# Design review: a minibinder against an LprI family protein

The target was a lysozyme inhibitor LprI family protein from Pseudomonadaceae.

Target sequence: MKLLAILAVLALSPSTYASDYFENISGIEFSADSTEKCFNFDSLRTYNCIQHFYTESQEALERTFKRISSEVKRDNTLLTDSQEKWLAFRKSECKLRAASASAFQNPTAQGQLFFEACATELNNERVNKLNSIQLGCDSCLQ

Starting binder sequence: QEPVFTDDELVEVKLLLMAQKAVEAALENGTPVDTPRYVDMDPEDAREEVNAALERVRERLEAAGEDPDESLAALQ

In silico complex, binder last:
């Protein structure tokens, strides 16, 4: 229960736990543990790497929101309104980050990949936030 | 022997195929197209642009002696 136990818990945090990207092409192995490292590859591996993390984060977000929605016993209007506004924020924020990462007037393949890397980050943060909502206390979301 | 597309061009083709799916979903659901390139565009105009771009891809594949349906299916 010392610092070692705390570090082990932090190392296993669900927010940072996603399956690594891995691909083997003609005996050459490609791997990454984050979207940031995806951009170290050629463009085809970058695309595959980003799609892996983005797809996984989208599924995690959808699964988490559906679970939290099913656990809210009463009117879930605050939850659905919060999620709707958060999705609008994610779109605007990731358009901004993608625009700043590219000379953006003719959206390129790279701009789309930066958008998805941004969305992956925000999805995972949102999953952690949603999982932190206390549903079982008398003064929590009811 | 020589690839029809560079790696960058192949990524663009893959993104066009994704955009085509997003456009069809947007038209069916009455929602904006869920891609940064087309989200602010009328979905019907986005469909026309995406399909025109994919037609040019198909023409390049045909010119290289490939079957466009088979080649594009392999990228999805």

Every structure here was computed, and every binding outcome was inferred from those predictions rather than measured.

## Step 1. Met18→Arg

Met18, in the binder's first helix, had no assignable contacts because the starting design could not be placed reliably on the target. The predicted binding call for Met18→Arg was a large gain, and this variant became the parent sequence.

Arg18 formed a salt bridge with target Glu116 and a hydrogen bond to target Gln51. Its long, positively charged side chain probably helped fix the helix in one position.

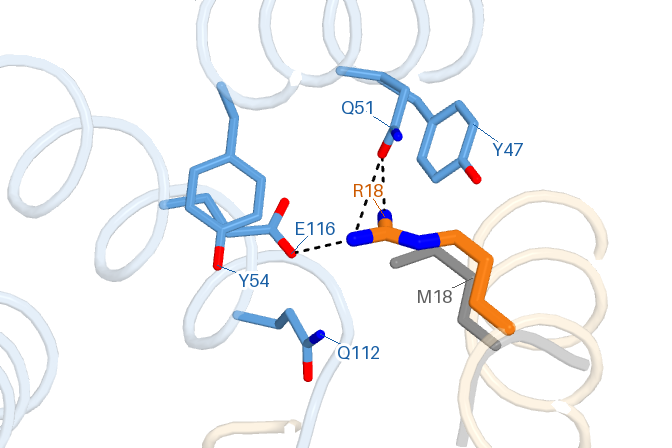
Met18→Arg, with the old side chain in gray, the new one in orange, and target Tyr47, Gln51, Tyr54, Gln112 and Glu116 in blue. The close-ups each come from a single predicted structure, whose polar contacts are dashed; some don't hold up in repeat predictions, and the text doesn't count them.

## Step 2. Arg18→Ser

Serine replaced the arginine that reached target Gln51 and Glu116. Under this variant, interaction was predicted to be disfavoured, so arginine stayed.

Ser18 made no lasting contact, and binder Val11 and Glu12 both lost their hold on target Ala109. Short and uncharged, serine presumably could not stand in for the salt bridge.

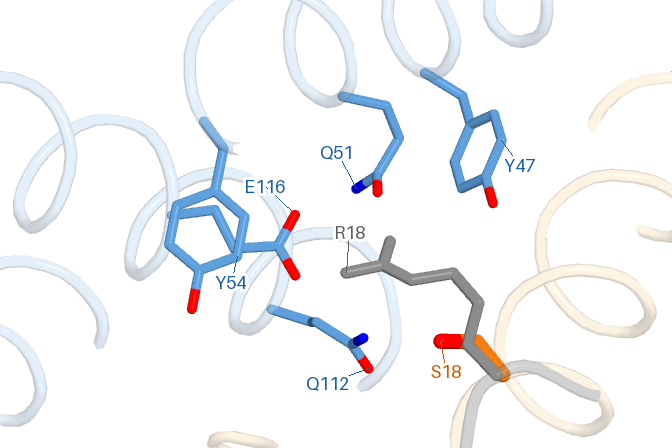
Arg18→Ser beside target Tyr47, Gln51 and Glu116.

## Step 3. Arg56→Glu

Arg56, in the binder's second helix, had no consistent partner on the target. Reversing its charge made modelled binding essentially no different, and the mutation was not kept. Glu56 also found no partner, which likely explained the tolerance.

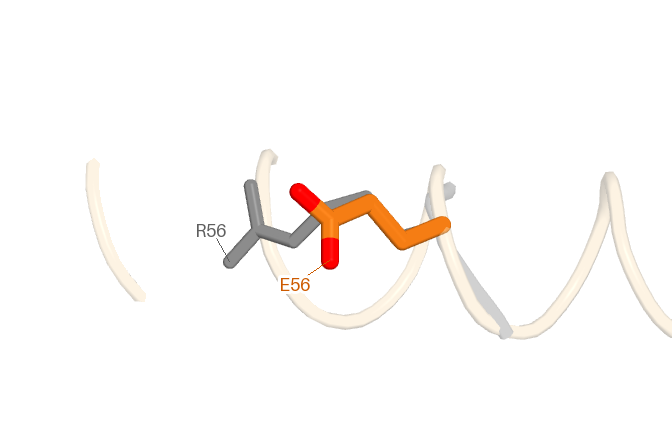
Arg56→Glu, with no target residue near enough to draw.

## Step 4. Glu12→Trp

Glu12, in the binder's first helix, hydrogen-bonded to the backbone of target Ala109. The computed binding call for Glu12→Trp was no appreciable change, and the parent sequence stood.

Trp12 lay against target Pro107, while binder Arg18 gained contact with target Tyr47. The added packing may have offset the lost hydrogen bond.

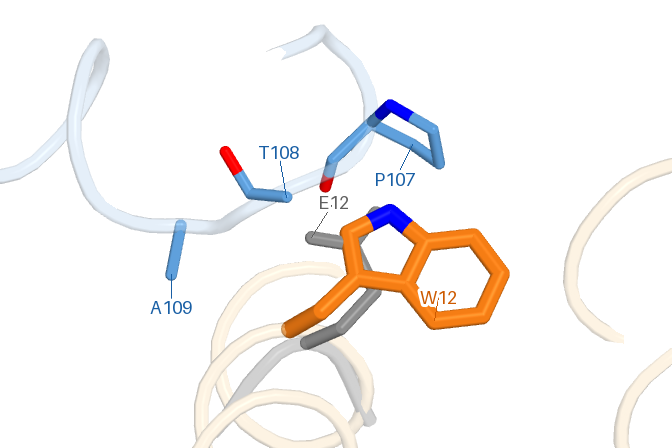
Glu12→Trp with target Pro107, Thr108 and Ala109.

## Step 5. Val11→Glu

Val11, in the binder's first helix, nestled among target Ser43, Leu44, Tyr47 and Ala109. Under the Val11→Glu variant, interaction was predicted to be strongly disfavoured, and valine was retained.

The binder no longer had a dependable placement. Burying a carboxylate in this largely nonpolar patch would probably cost it water contacts with little in return.

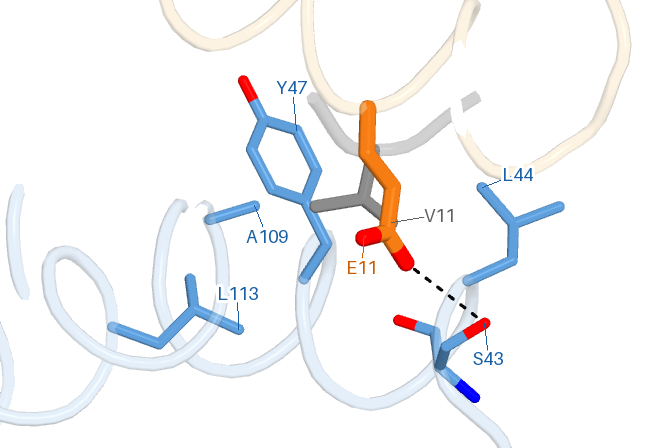
Val11→Glu among target Ser43, Leu44, Tyr47, Ala109 and Leu113.

## Step 6. Asp40→Asn

Asp40, in the binder's loop, formed salt bridges with target Lys91 and Lys95. Asp40→Asn made predicted binding weaker and was set aside.

Asn40 only grazed target Lys95. Since asparagine is close to aspartate in size but neutral, the loss pointed to the negative charge as the useful feature.

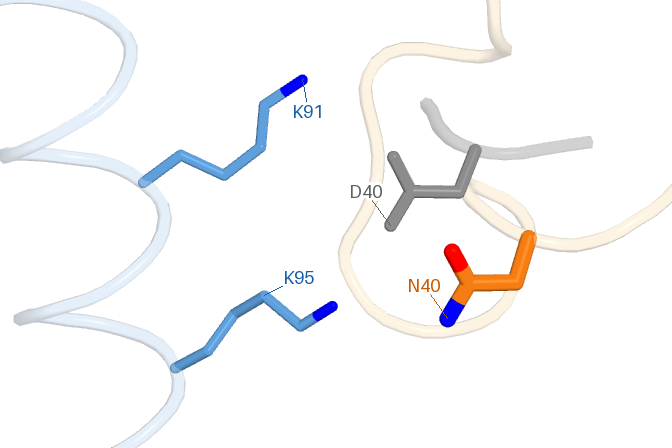
Asp40→Asn facing target Lys91 and Lys95.

## Step 7. Val39→Ser

The adjacent binder loop residue, Val39, rested against target Lys91. The predicted binding call for Val39→Ser was a gain, and the mutation joined Arg18 in the parent sequence.

Ser39 hydrogen-bonded to target Lys91, and its small hydroxyl plausibly suited the lysine better than valine's methyl groups. The gain came despite two lost hydrogen bonds: binder Glu12 to the target Ala109 backbone, and binder Arg18 to target Gln51.

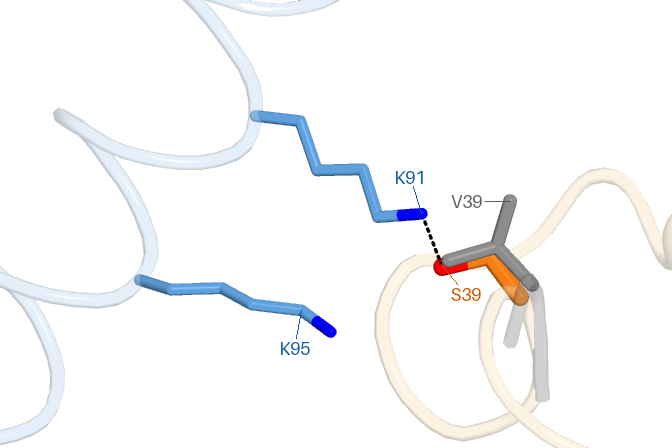
Val39→Ser near target Lys91 and Lys95.

## Step 8. Arg18→Val

Binder Arg18 now lay along target Tyr47 while pairing with target Glu116. With valine in its place, interaction was expected to be heavily disfavoured, and the parent sequence was unchanged.

Val18 merely brushed target Tyr47 and Gln112. It apparently lacked both the reach for the packing and the charge for the salt bridge.

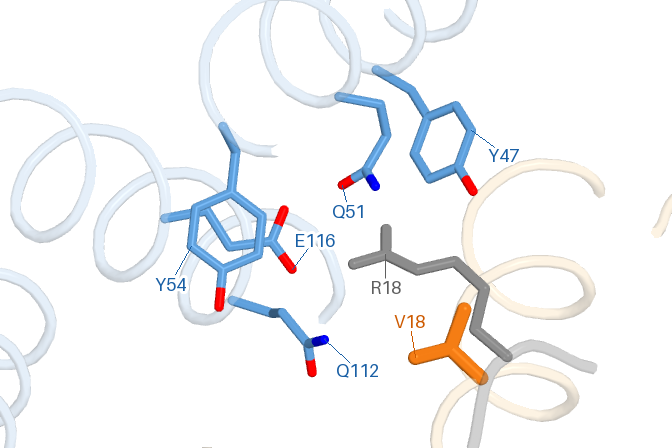
Arg18→Val with target Tyr47, Gln112 and Glu116.

## Step 9. Leu10→Ile

Leu10, in the binder's first helix, touched target Leu44. Leu10→Ile left computed binding about the same and was not adopted.

Ile10 kept that contact, and binder Glu12 regained its hydrogen bond to the target Ala109 backbone. Either of these similarly sized hydrophobic residues seemed adequate.

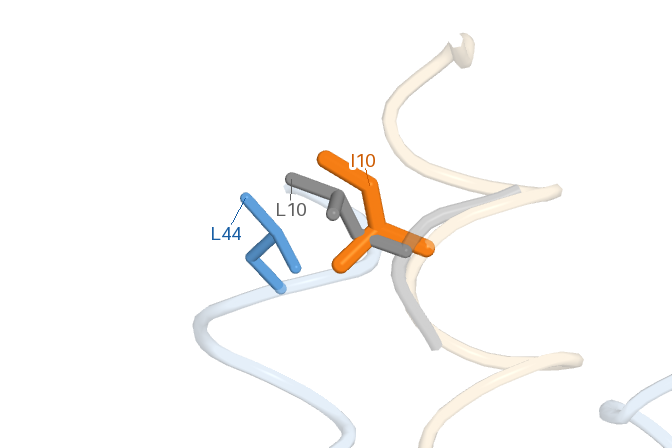
Leu10→Ile next to target Leu44.

## Step 10. Asp40→Arg

Arginine replaced the binder aspartate that bridged target Lys91 and Lys95. The modelled binding call was a large loss, so aspartate remained.

Arg40 brought a positive charge close to target Lys95. Binder Ser39 lost its hydrogen bond to target Lys91, and binder Leu10 came away from target Leu44. Repulsion, added to the missing salt bridges, probably explained why this cost more than neutral asparagine had.

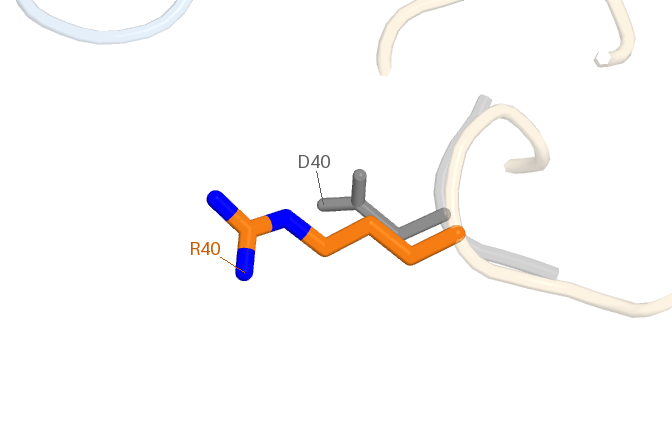
Asp40→Arg, with the old binder overlaid on the new pose and no target residue close enough to show.

## Step 11. Leu15→Val

Leu15, in the binder's first helix, spanned target Tyr47, Ala109 and Gln112. Under the Leu15→Val variant, interaction was computed to be disfavoured, and leucine was kept.

Of those partners, Val15 retained only Gln112, suggesting that it was too short to fill the space. New contacts elsewhere did not compensate: binder Arg18 packed against and hydrogen-bonded to target Gln51, and binder Arg37 met target Thr108.

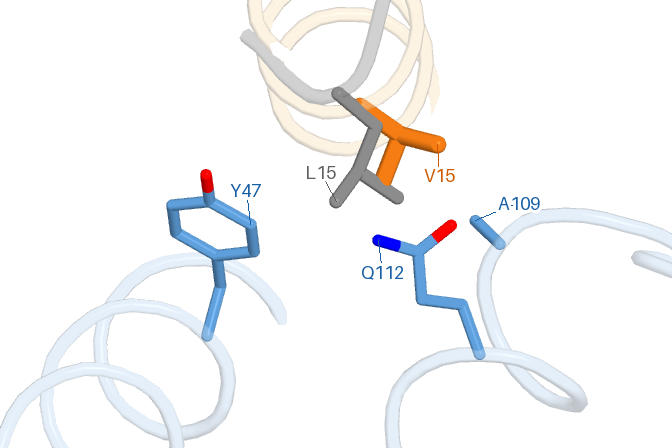
Leu15→Val among target Tyr47, Ala109 and Gln112.

## Step 12. Val11→Ala

In this parent sequence, binder Val11 sat against target Ser43, Leu44 and Tyr47. Val11→Ala made predicted binding much weaker and was dropped.

No trustworthy bound arrangement emerged. Alanine is nonpolar and favours helices, so the likely problem was too little bulk to fill the patch.

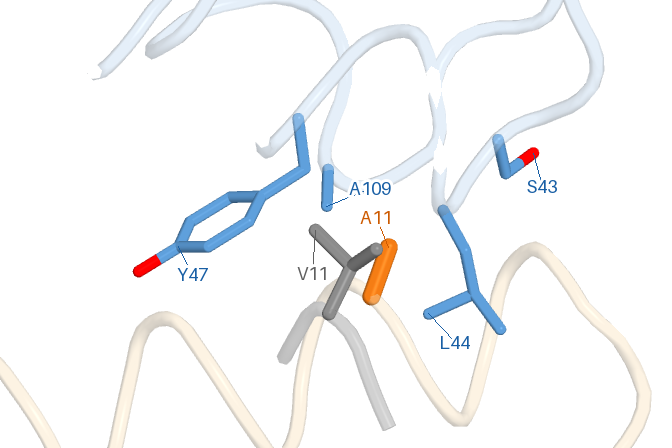
Val11→Ala with target Ser43, Leu44, Tyr47 and Ala109.

## Step 13. Arg18→Tyr

An aromatic ring replaced binder Arg18, the partner of target Tyr47 and Glu116. The predicted binding call was a steep loss, and arginine stayed.

Tyr18 made only glancing contact with target Gln51, Tyr54 and Glu116, and the hydrogen bond from binder Ser39 to target Lys91 disappeared. Bulk seemed no substitute for a flexible, positively charged side chain.

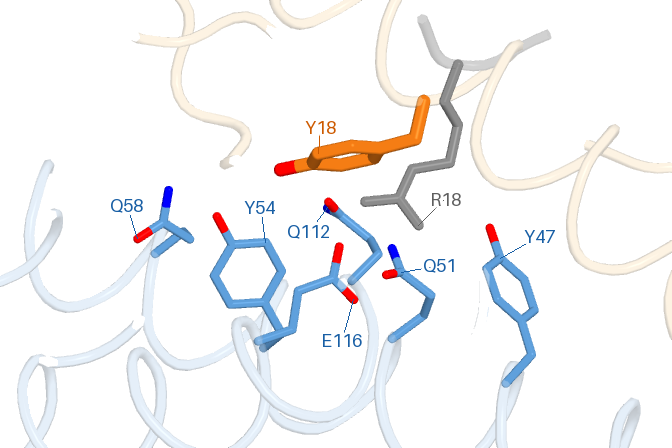
Arg18→Tyr beside target Tyr47, Gln51, Tyr54 and Glu116.

## Step 14. Glu12→Leu

Binder Glu12 only skimmed target Ala109 in the current parent sequence. With leucine there, interaction was predicted to be disfavoured, and the mutation was discarded.

Leu12 settled against target Thr108 and Ala109. These added contacts did not explain the loss, particularly as tryptophan had been tolerated in the earlier parent sequence.

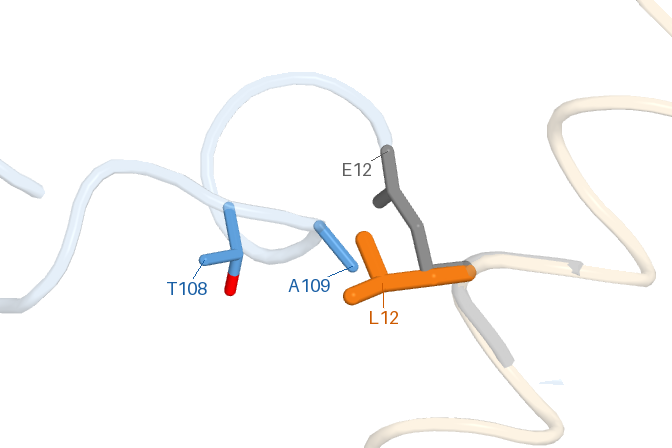
Glu12→Leu near target Thr108 and Ala109.

## Step 15. Asp7→Tyr

Asp7, early in the binder's first helix, leaned on target Leu44 and lay near the like charge of target Asp42. Asp7→Tyr made little difference to expected binding and was not carried forward.

Tyr7 packed against both residues, while target Leu44 exchanged its contact with binder Leu10 for one with binder Lys14. Any repulsion between the aspartates may have been mild, or its relief offset by the rearrangement.

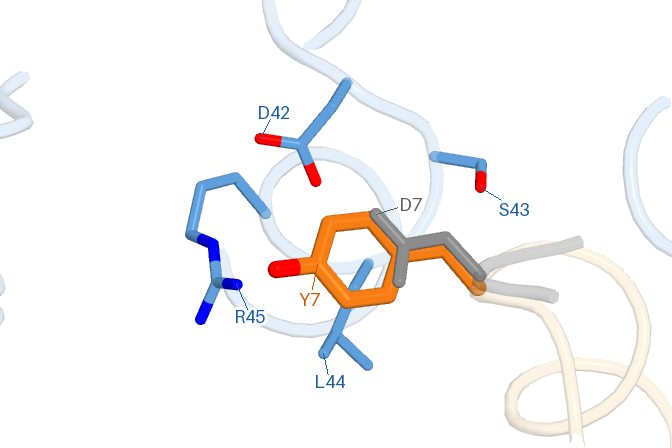
Asp7→Tyr with target Asp42, Ser43, Leu44 and Arg45.

## Step 16. Lys14→Ile

Lys14, in the binder's first helix, lay against target Tyr47. The computed binding call for Lys14→Ile was a large loss, and lysine was retained.

Ile14 still met target Tyr47, and binder Arg18 gained a hydrogen bond to target Gln51, so the contacts left the result unexplained. A rigid, branched side chain may have fitted the ring less well than a flexible one.

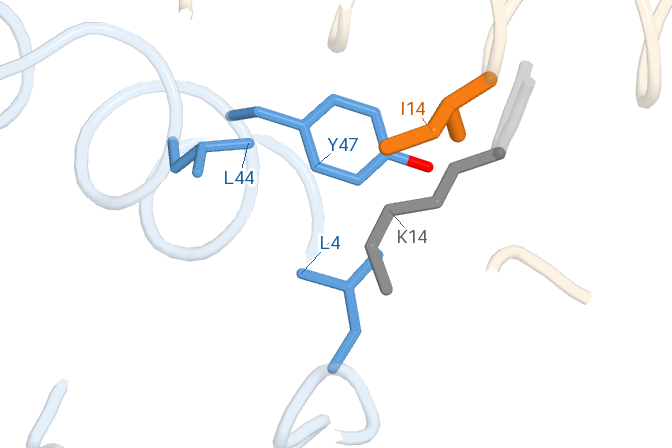
Lys14→Ile beside target Leu4, Leu44 and Tyr47.

## Step 17. Val11→Arg

Arginine took the place of binder Val11 against target Ser43, Leu44 and Tyr47. Under this variant, modelled interaction was sharply disfavoured, and the parent sequence stood.

The binder could not be positioned with any certainty. Together with glutamate and alanine, this suggested a site that required a nonpolar side chain of about valine's size.

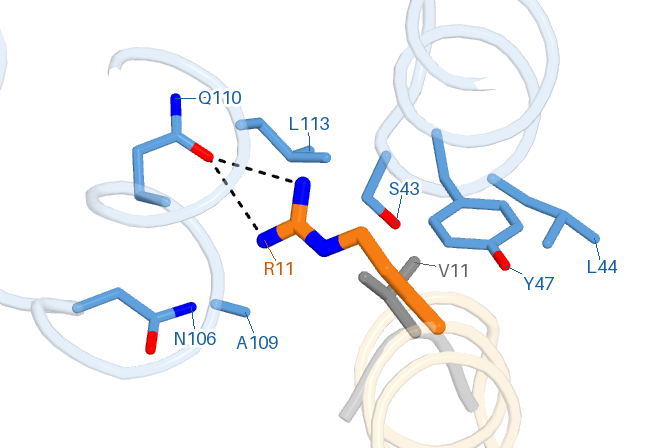
Val11→Arg among target Ser43, Leu44, Tyr47, Ala109 and Leu113.

## Step 18. Asp8→Gln

Asp8, in the binder's first helix, hydrogen-bonded to target Ser43. Asp8→Gln left predicted binding roughly unchanged, and aspartate stayed. Gln8 kept only marginal contact with that serine, implying that the hydrogen bond contributed little.

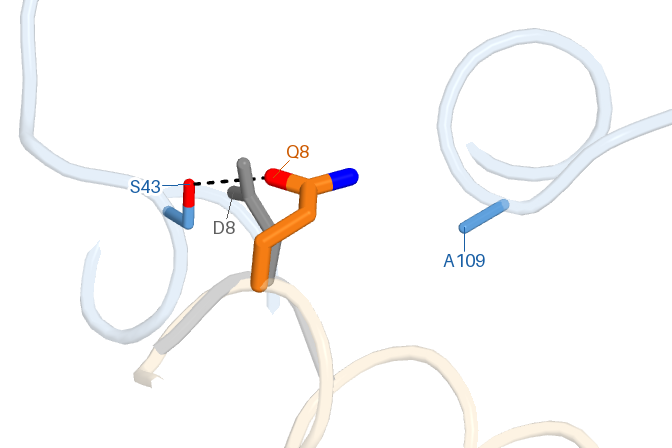
Asp8→Gln near target Ser43 and Ala109.

## Step 19. Thr35→Asn

Thr35, in the binder's loop, made no persistent contact with the target. The predicted binding call for Thr35→Asn was a gain, and the mutation entered the parent sequence.

Asn35 lightly touched target Gln112, and binder Ser39 added packing against target Lys91. These small changes did not fully explain the gain, though asparagine may have favoured a better-fitting loop shape.

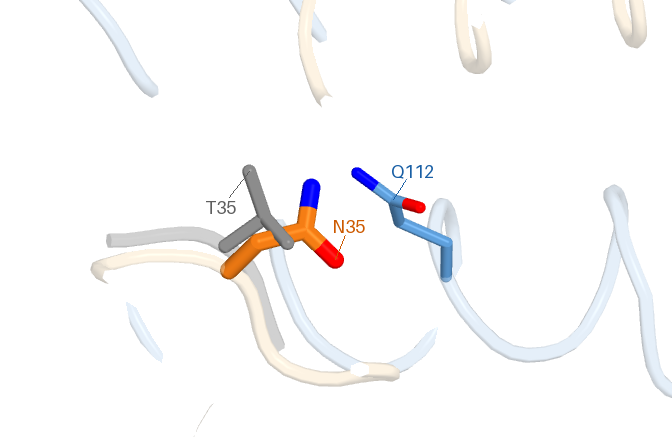
Thr35→Asn with target Gln112.

## The best design

The best design carried Met18→Arg/Thr35→Asn/Val39→Ser. It had a confidently modelled interface and was predicted to bind far better than the start.

Final binder sequence: QEPVFTDDELVEVKLLLRAQKAVEAALENGTPVDNPRYSDMDPEDAREEVNAALERVRERLEAAGEDPDESLAALQ

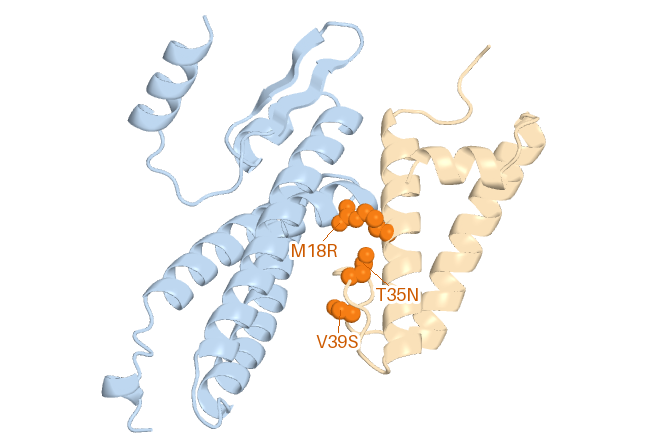
The whole final complex, with the target in pale blue, the binder in pale orange and the side chains that differ from the start as orange spheres.

## What the target wanted from a binder

The predictions favoured a first helix with well-sized hydrophobic residues: Val11 against target Ser43, Leu44 and Tyr47, and Leu15 across target Tyr47, Ala109 and Gln112. Beside them, they favoured binder Arg18 for its salt bridge to target Glu116, and lysine over isoleucine at binder position 14.

In the binder's loop, they favoured polar partners for the target's lysines: negatively charged Asp40 for Lys91 and Lys95, and small, hydrogen-bonding Ser39 for Lys91. Binder Asn35 helped for less certain reasons. Binder Pro36, never varied, packed against target Gln112 and Phe115 and hydrogen-bonded through its backbone to target Lys95.

Binder positions 7, 8, 10 and 56 each tolerated the one mutation tried, while extra hydrophobic contact at 12 brought no predicted benefit. The changes to avoid, on these predictions, were charge at 11, smaller side chains at 11 or 15, loss of the long cation at 18, and a neutral or especially a positive residue at 40.